Substitutions in a nanobody against a Nocardioides DUF2695 protein

Target, a DUF2695 domain-containing protein from Nocardioides: MVEPSESECLLCFLRRAVAGDGCAHTWEHVLRFREARVPRAVGLEQRLLGVGARCDCTVLERGFWPARALWQRDLDTDELTEPTPWPGCAGVGATSARPCAHWVRRTRWDVPSGW

Starting nanobody (VHH), numbered sequentially along the chain: QVQLQESGGGLVQAGGSLRLSCAASGNSSSIYRYGWYRQAPGKERELVASINKKGNTEYADSVKGRFTISRDNAKNTVYLQMNSLKPEDTAVYYCAANRSRFRFFSPYGYRAYYYWGQGTQVTVSS

Predicted structure:
């Protein structure tokens, strides 16, 4: 079971946790992060609902993009993707639930309709 | 603003064929990727096939060799040719489109699509 590191941000943790342990379409990994790193952040799930997330994997899929400097262009498809391997976490404060510098909030106009 | 209209669904016997069409209107010349998704009762919506502006395609393993996606950019239309149909293919089929090349952290693929049609029912009888 994947555990958050002391200075690891929520989003970098979720990326590792979903890749390693999968997503049961619950808040399992978000809650593990909260208990380990930010136990007083009782509104964390509510804030994540605000970015369009409904479970661990949709935090990444709907709420955030990689920072622009990290974007990779797939030469075959001309599509923009995250780097592989992921460069890791840029670090956040010990009690922070904020993304590190490797992430930006998605704008809502690109949110898929009907989901 | 893009509107999508599916057609070609219906009832067919197992082993038969159907061709679905999805006509795009509005600012549809800028569409980068079309996709076909399907949803059976009680199941999650799943990718069937997708095609981008450069002609690159993807298929679900369950339909490889039986289904073919194609697009006609002059007509702003995407097609799904479905051959050797099985009862397991019974579902509502949705056309989806996206004007963006962004495909971040999307193992299920649907995150890349911002425009959706209303769906067309495909029913395969045994």

All structures and outcomes here come from computational prediction rather than measurement.

The first variant is K54R in CDR2, where the lysine rests against target D78. The substitution is predicted to be tolerated, and the starting design remains the parent. Arginine meets the same aspartate, so one long, positive side chain seems to serve as well as the other.

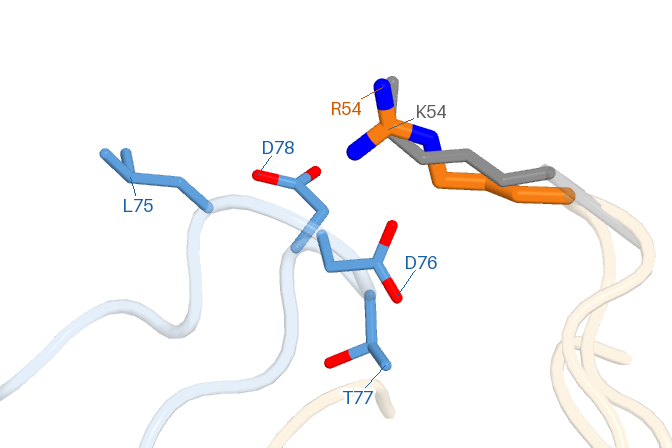
K54R beside target L75, D76, T77 and D78, with the old side chain gray, the new one orange and target residues blue. Here and below, any dashes link polar atoms that lie close in one sampled model; the discussion ignores those that don't recur across predictions.

Next is R33Y+F105Y+Y110F. In CDR1, R33 forms a salt bridge with target E79. In CDR3, F105 sits among target R15, P66, E82, W86 and W103, with a backbone hydrogen bond to E82, while Y110 grazes target E61. The result is a predicted loss, with no reliable placement of the nanobody. Removing the salt bridge or adding a hydroxyl near the tryptophans could each be responsible.

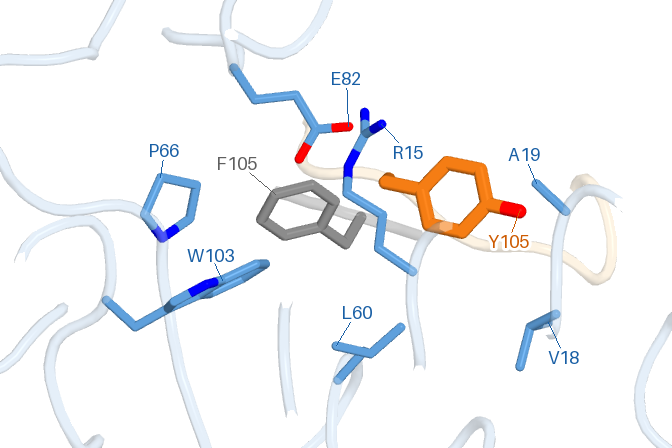
F105Y with target R15, V18, A19, L60, P66, E82 and W103.

F102G+F104I+Y108L replaces three CDR3 aromatics. F102 and F104 both lie against target W65, W71 and L80, with F104 also reaching P66 and T81, and Y108 brushes target C57 and E61. This variant is predicted to impair binding. Its pose is uncertain, but glycine and the smaller aliphatic side chains would plausibly cover less of the hydrophobic surface.

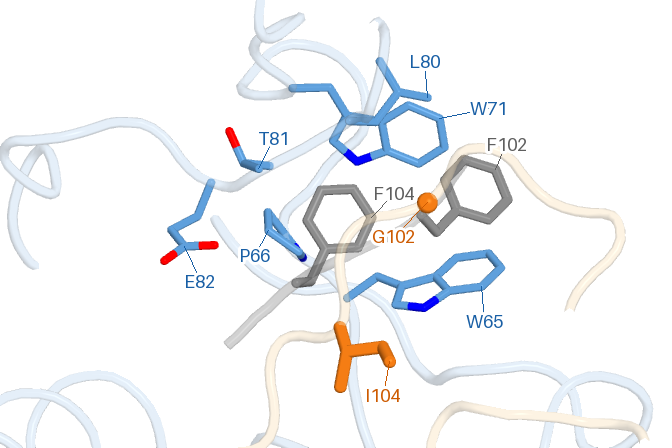
F102G and F104I overlaid on the parent's pose, with target W65, P66, W71, L80, T81 and E82.

G109S alters a CDR3 glycine that has no consistent contact with the target. It is predicted to be neutral and is not kept. The serine finds no steady partner either. Nearby, F105 trades target P66 and E82 for V18, A19 and L60, and F104 leaves target L80, changes that appear to balance out.

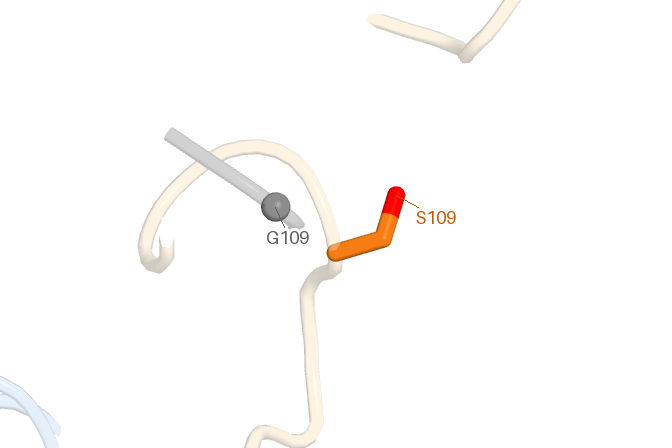
G109S, with no target residue near enough to be drawn.

In R103K+F104L+Y114F, the original R103 forms a salt bridge with target E79 and a main-chain hydrogen bond with target L80. F104 covers the patch around target W65 and W71, and Y114, late in CDR3, hydrogen-bonds to target R106 and leans on P112. The combination is predicted to be damaging. No dependable complex emerges, so the cause is open: lysine's shorter reach, the missing ring at 104 and the lost hydroxyl are all candidates.

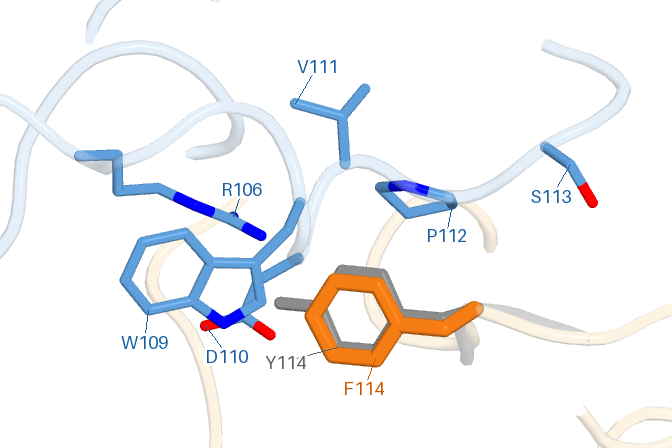
Y114F overlaid on the parent's pose, with target R106, W109, D110, V111, P112 and S113.

F104E+R111E puts glutamate at two CDR3 positions, where F104 faces target W65 and W71 and R111 lies against target E61. A predicted loss follows, and the binding mode is unresolved. A carboxylate is probably costly to bury against tryptophans, and the one at 111 may be repelled by target E61.

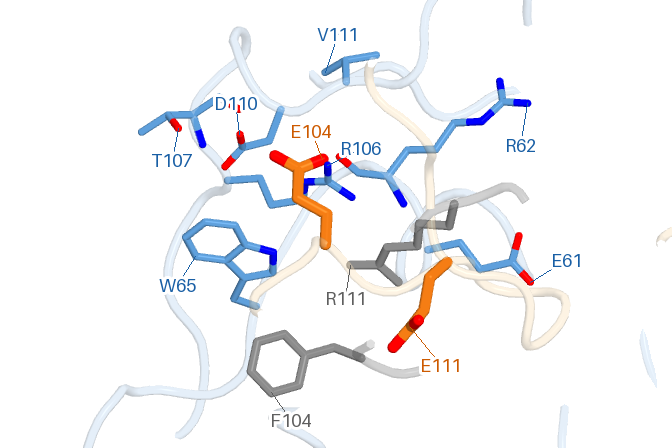
F104E and R111E overlaid on the parent's pose, with target E61, R62, W65, R106, T107, D110 and V111.

R101F+R103K+Y113W also falls within CDR3. R101 forms a salt bridge with target D78, though it sits near the like charge of target R73. R103 pairs with target E79, both arginines hydrogen-bond backbone to backbone with target L80, and Y113 has no stable contact. Binding is predicted to be impaired. There is no trustworthy pose to inspect, but disturbing both neighbouring salt bridges is a likely cost.

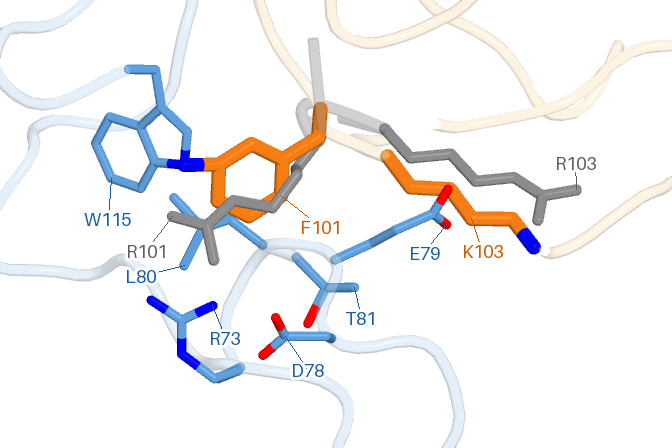
R101F and R103K with target R73, D78, E79, L80, T81 and W115.

N56D+R101K+Y108F changes CDR2 N56, which touches target T77, along with R101, the partner of target D78, and Y108, at the edge of target C57 and E61. This set is predicted to be damaging, and the nanobody's position becomes uncertain. Lysine may not reproduce arginine's hydrogen-bonding geometry, or the new aspartate may sit poorly beside an acidic target segment.

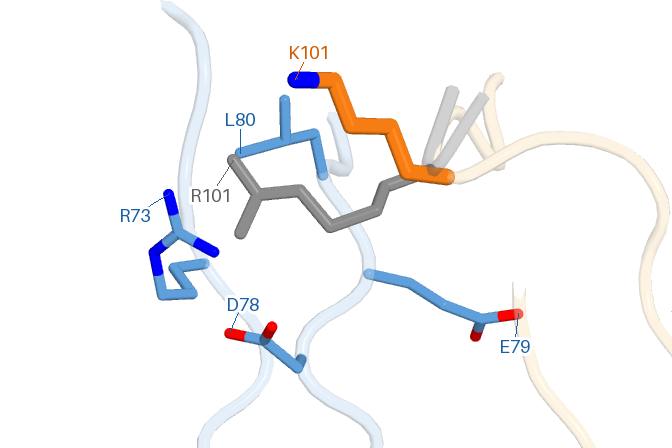
R101K with target R73, D78, E79 and L80.

F102I exchanges the ring lying on target W65, W71 and L80 for a branched aliphatic side chain. It brings a predicted gain and becomes the parent. Isoleucine keeps those contacts and adds target P112. The site evidently does not require an aromatic, and the more compact hydrophobic shape may fit better.

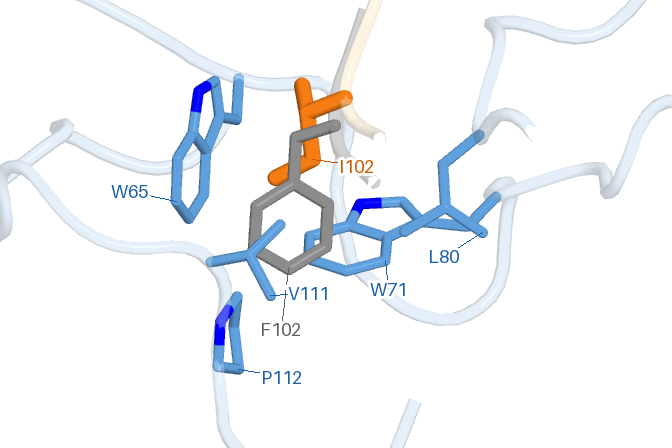
F102I with target W65, W71, L80, V111 and P112.

On this parent comes Y32F+F105G+Y114R. CDR1 Y32 hydrogen-bonds to the backbone of target T77 and rests on E79, F105 occupies the site by target W86 and W103, and Y114 now touches target W109. The predicted loss is large, with no credible pose. Stripping the ring from 105 is a plausible cause, although its effect cannot be separated from the others.

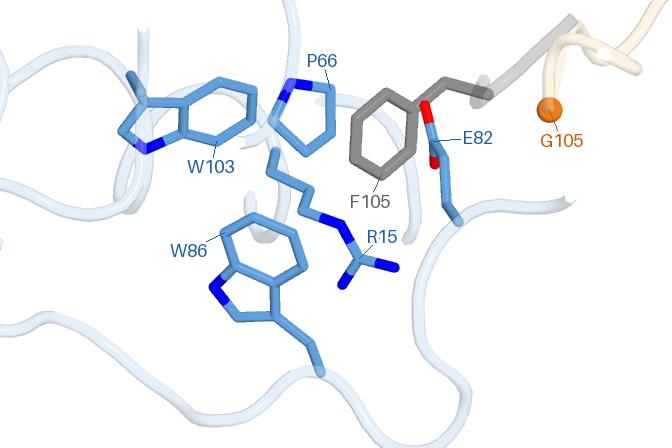
F105G with target R15, P66, E82, W86 and W103.

F104P acts alone on the ring that spans target W65, P66, W71, L80, T81 and E82. It is predicted to be severely damaging, and the complex is no longer well defined. Proline both removes a broad packing surface and constrains the backbone, and either could upset the centre of CDR3.

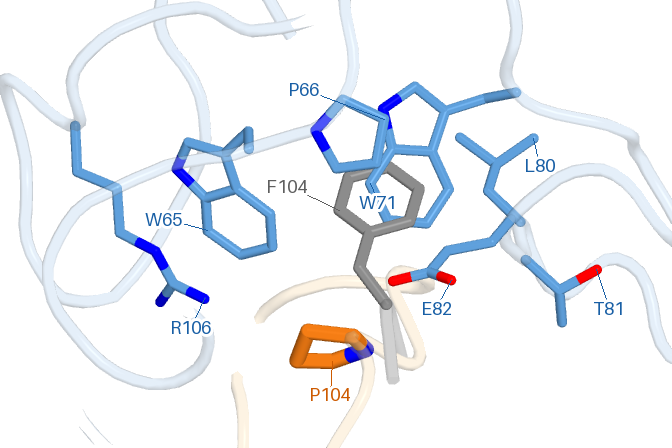
F104P with target W65, P66, W71, L80, T81, E82 and R106.

The next variant is R101P+F105L+R111Y. In the parent, R101 holds target D78 and the L80 backbone and touches W115, while F105 sits by target W86 and W103. R111 hydrogen-bonds to target H25 and lies along T58 and E61, close to the positive R62. The variant is predicted to impair binding greatly and yields no reliable structure. Proline at 101 can neither form a salt bridge nor donate a backbone hydrogen bond, and leucine may underfill the site at 105.

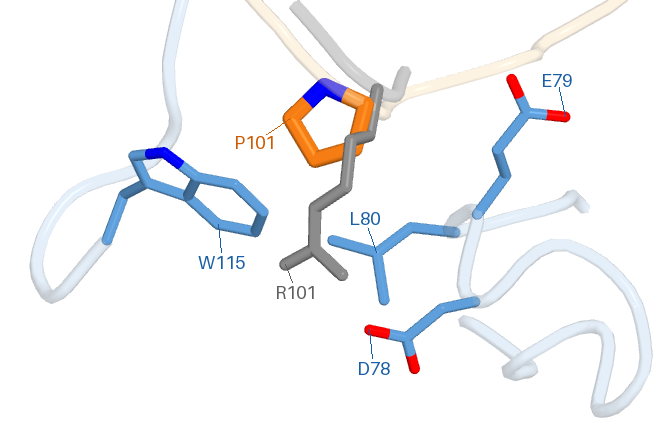
R101P with target D78, E79, L80 and W115.

F105L+Y114D removes one ring from the site lined by target R15, P66, W86 and W103, and another from beside target W109. The outcome is a large predicted loss. Without a settled pose, lost aromatic packing at either position is only a likely explanation.

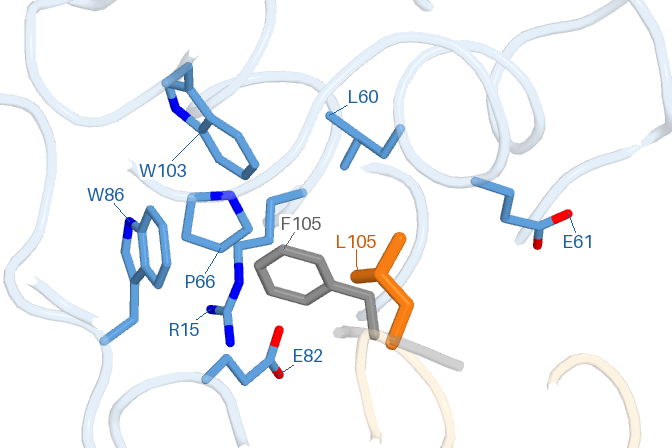
F105L with target R15, L60, E61, P66, E82, W86 and W103.

Y32F+R111Y involves the tyrosine bonded to the backbone of target T77 and the arginine that bonds to target H25 near R62. The pair is predicted to be advantageous and is carried forward. Both hydrogen bonds go, as does the contact of R101 with target W115, but F32 stays on target E79 and Y111 lies against target T58, E61 and R62. Replacing charge repulsion with ring packing may explain the gain, though neither substitution is tested alone. Their earlier appearances in damaging variants now suggest that the accompanying substitutions were the problem.

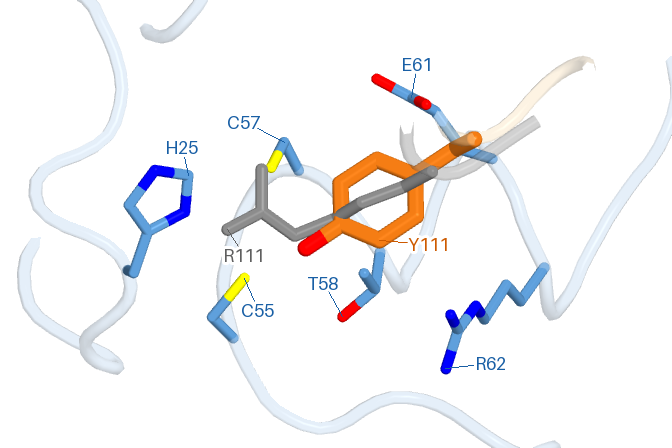
R111Y with target H25, C55, C57, T58, E61 and R62.

F105G is now made by itself. In this parent, F105 contacts target R15, V18, A19 and L60 and keeps its backbone hydrogen bond to E82. The substitution gives a predicted loss. Glycine only skims target E82, and elsewhere binder E44, S106 and P107 lose their respective contacts with target H25, E61 and V18, although F104 regains target L80. The ring probably both fills its site and steadies the adjoining loop.

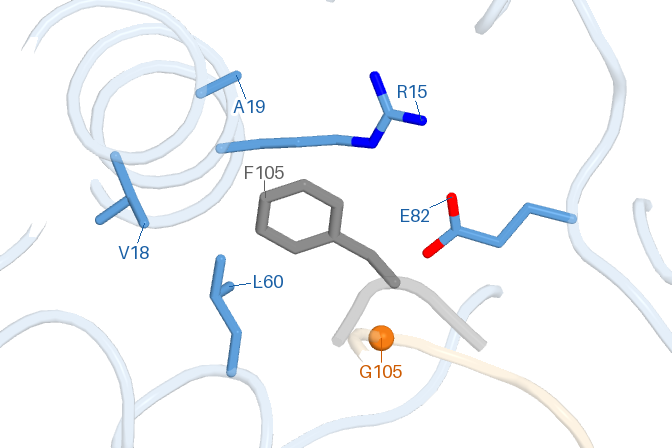
F105G with target R15, V18, A19, L60 and E82.

K54R+P107Y+A112D spans CDR2 and CDR3. Here K54 hydrogen-bonds to the backbone of target D76, P107 touches target V18, and A112 has no lasting contact. The variant is predicted to improve binding and becomes the parent. Y107 keeps target V18, extends over C57, L60 and E61, and makes a backbone hydrogen bond to E61. R54 bonds to the backbone of target L75, while D112 finds no steady partner. F105 shifts from target V18 and A19 to P66 and E82, F104 picks up target L80, and binder E44 loses target H25. The tyrosine's wider packing is the likeliest contributor, since K54R was neutral earlier, but no variant isolates it.

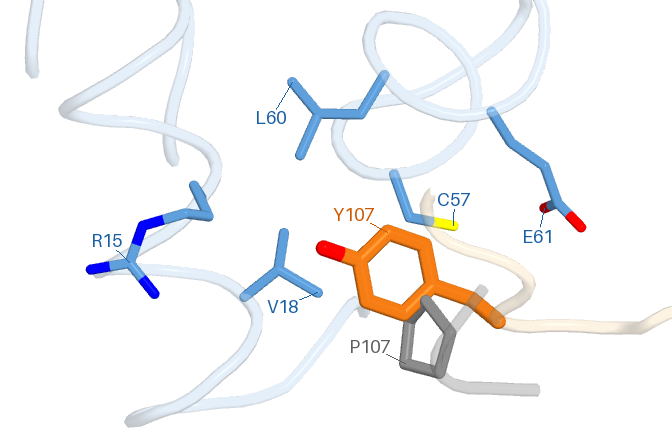
P107Y with target R15, V18, C57, L60 and E61.

The best design overall is Y32F+K54R+F102I+P107Y+R111Y+A112D, a large predicted gain over the start, with an interface modelled at moderate confidence.

Final nanobody: QVQLQESGGGLVQAGGSLRLSCAASGNSSSIFRYGWYRQAPGKERELVASINKRGNTEYADSVKGRFTISRDNAKNTVYLQMNSLKPEDTAVYYCAANRSRIRFFSYYGYYDYYYWGQGTQVTVSS

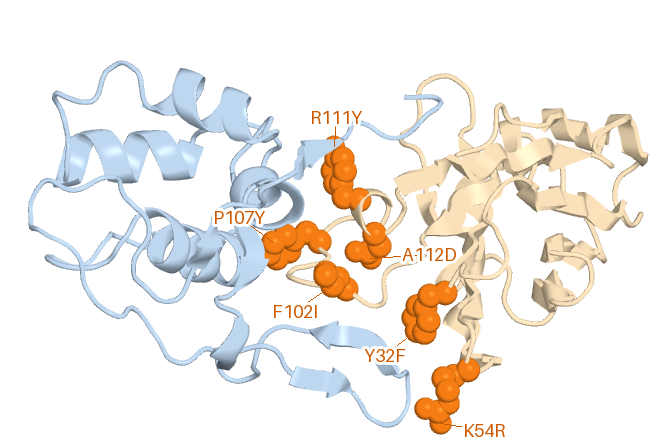
The whole final complex, with the target pale blue, the binder pale orange and side chains that differ from the start as orange spheres.

Against this target, the predictions favor an interface carried by a hydrophobic CDR3. Isoleucine is preferred to phenylalanine at 102, and together with F104 it covers target W65, W71 and L80. F105 fills the neighbouring site by target R15, P66, W86 and W103. Around this core, the best design keeps arginines at 33, 101 and 103 for target D78 and E79, plus main-chain pairing with target L80. Tyrosines at 107 and 111 appear to suit the helical target surface from C57 to R62, and phenylalanine is accommodated at 32. The evidence for these residues and the arginines comes only from combined substitutions.

The clearest things to avoid are proline at 104 and glycine at 105, each predicted to be damaging alone. The predictions also disfavor every tested combination that replaces either of those rings, changes one of the salt-bridging arginines or alters Y114, even conservatively, though individual blame remains uncertain.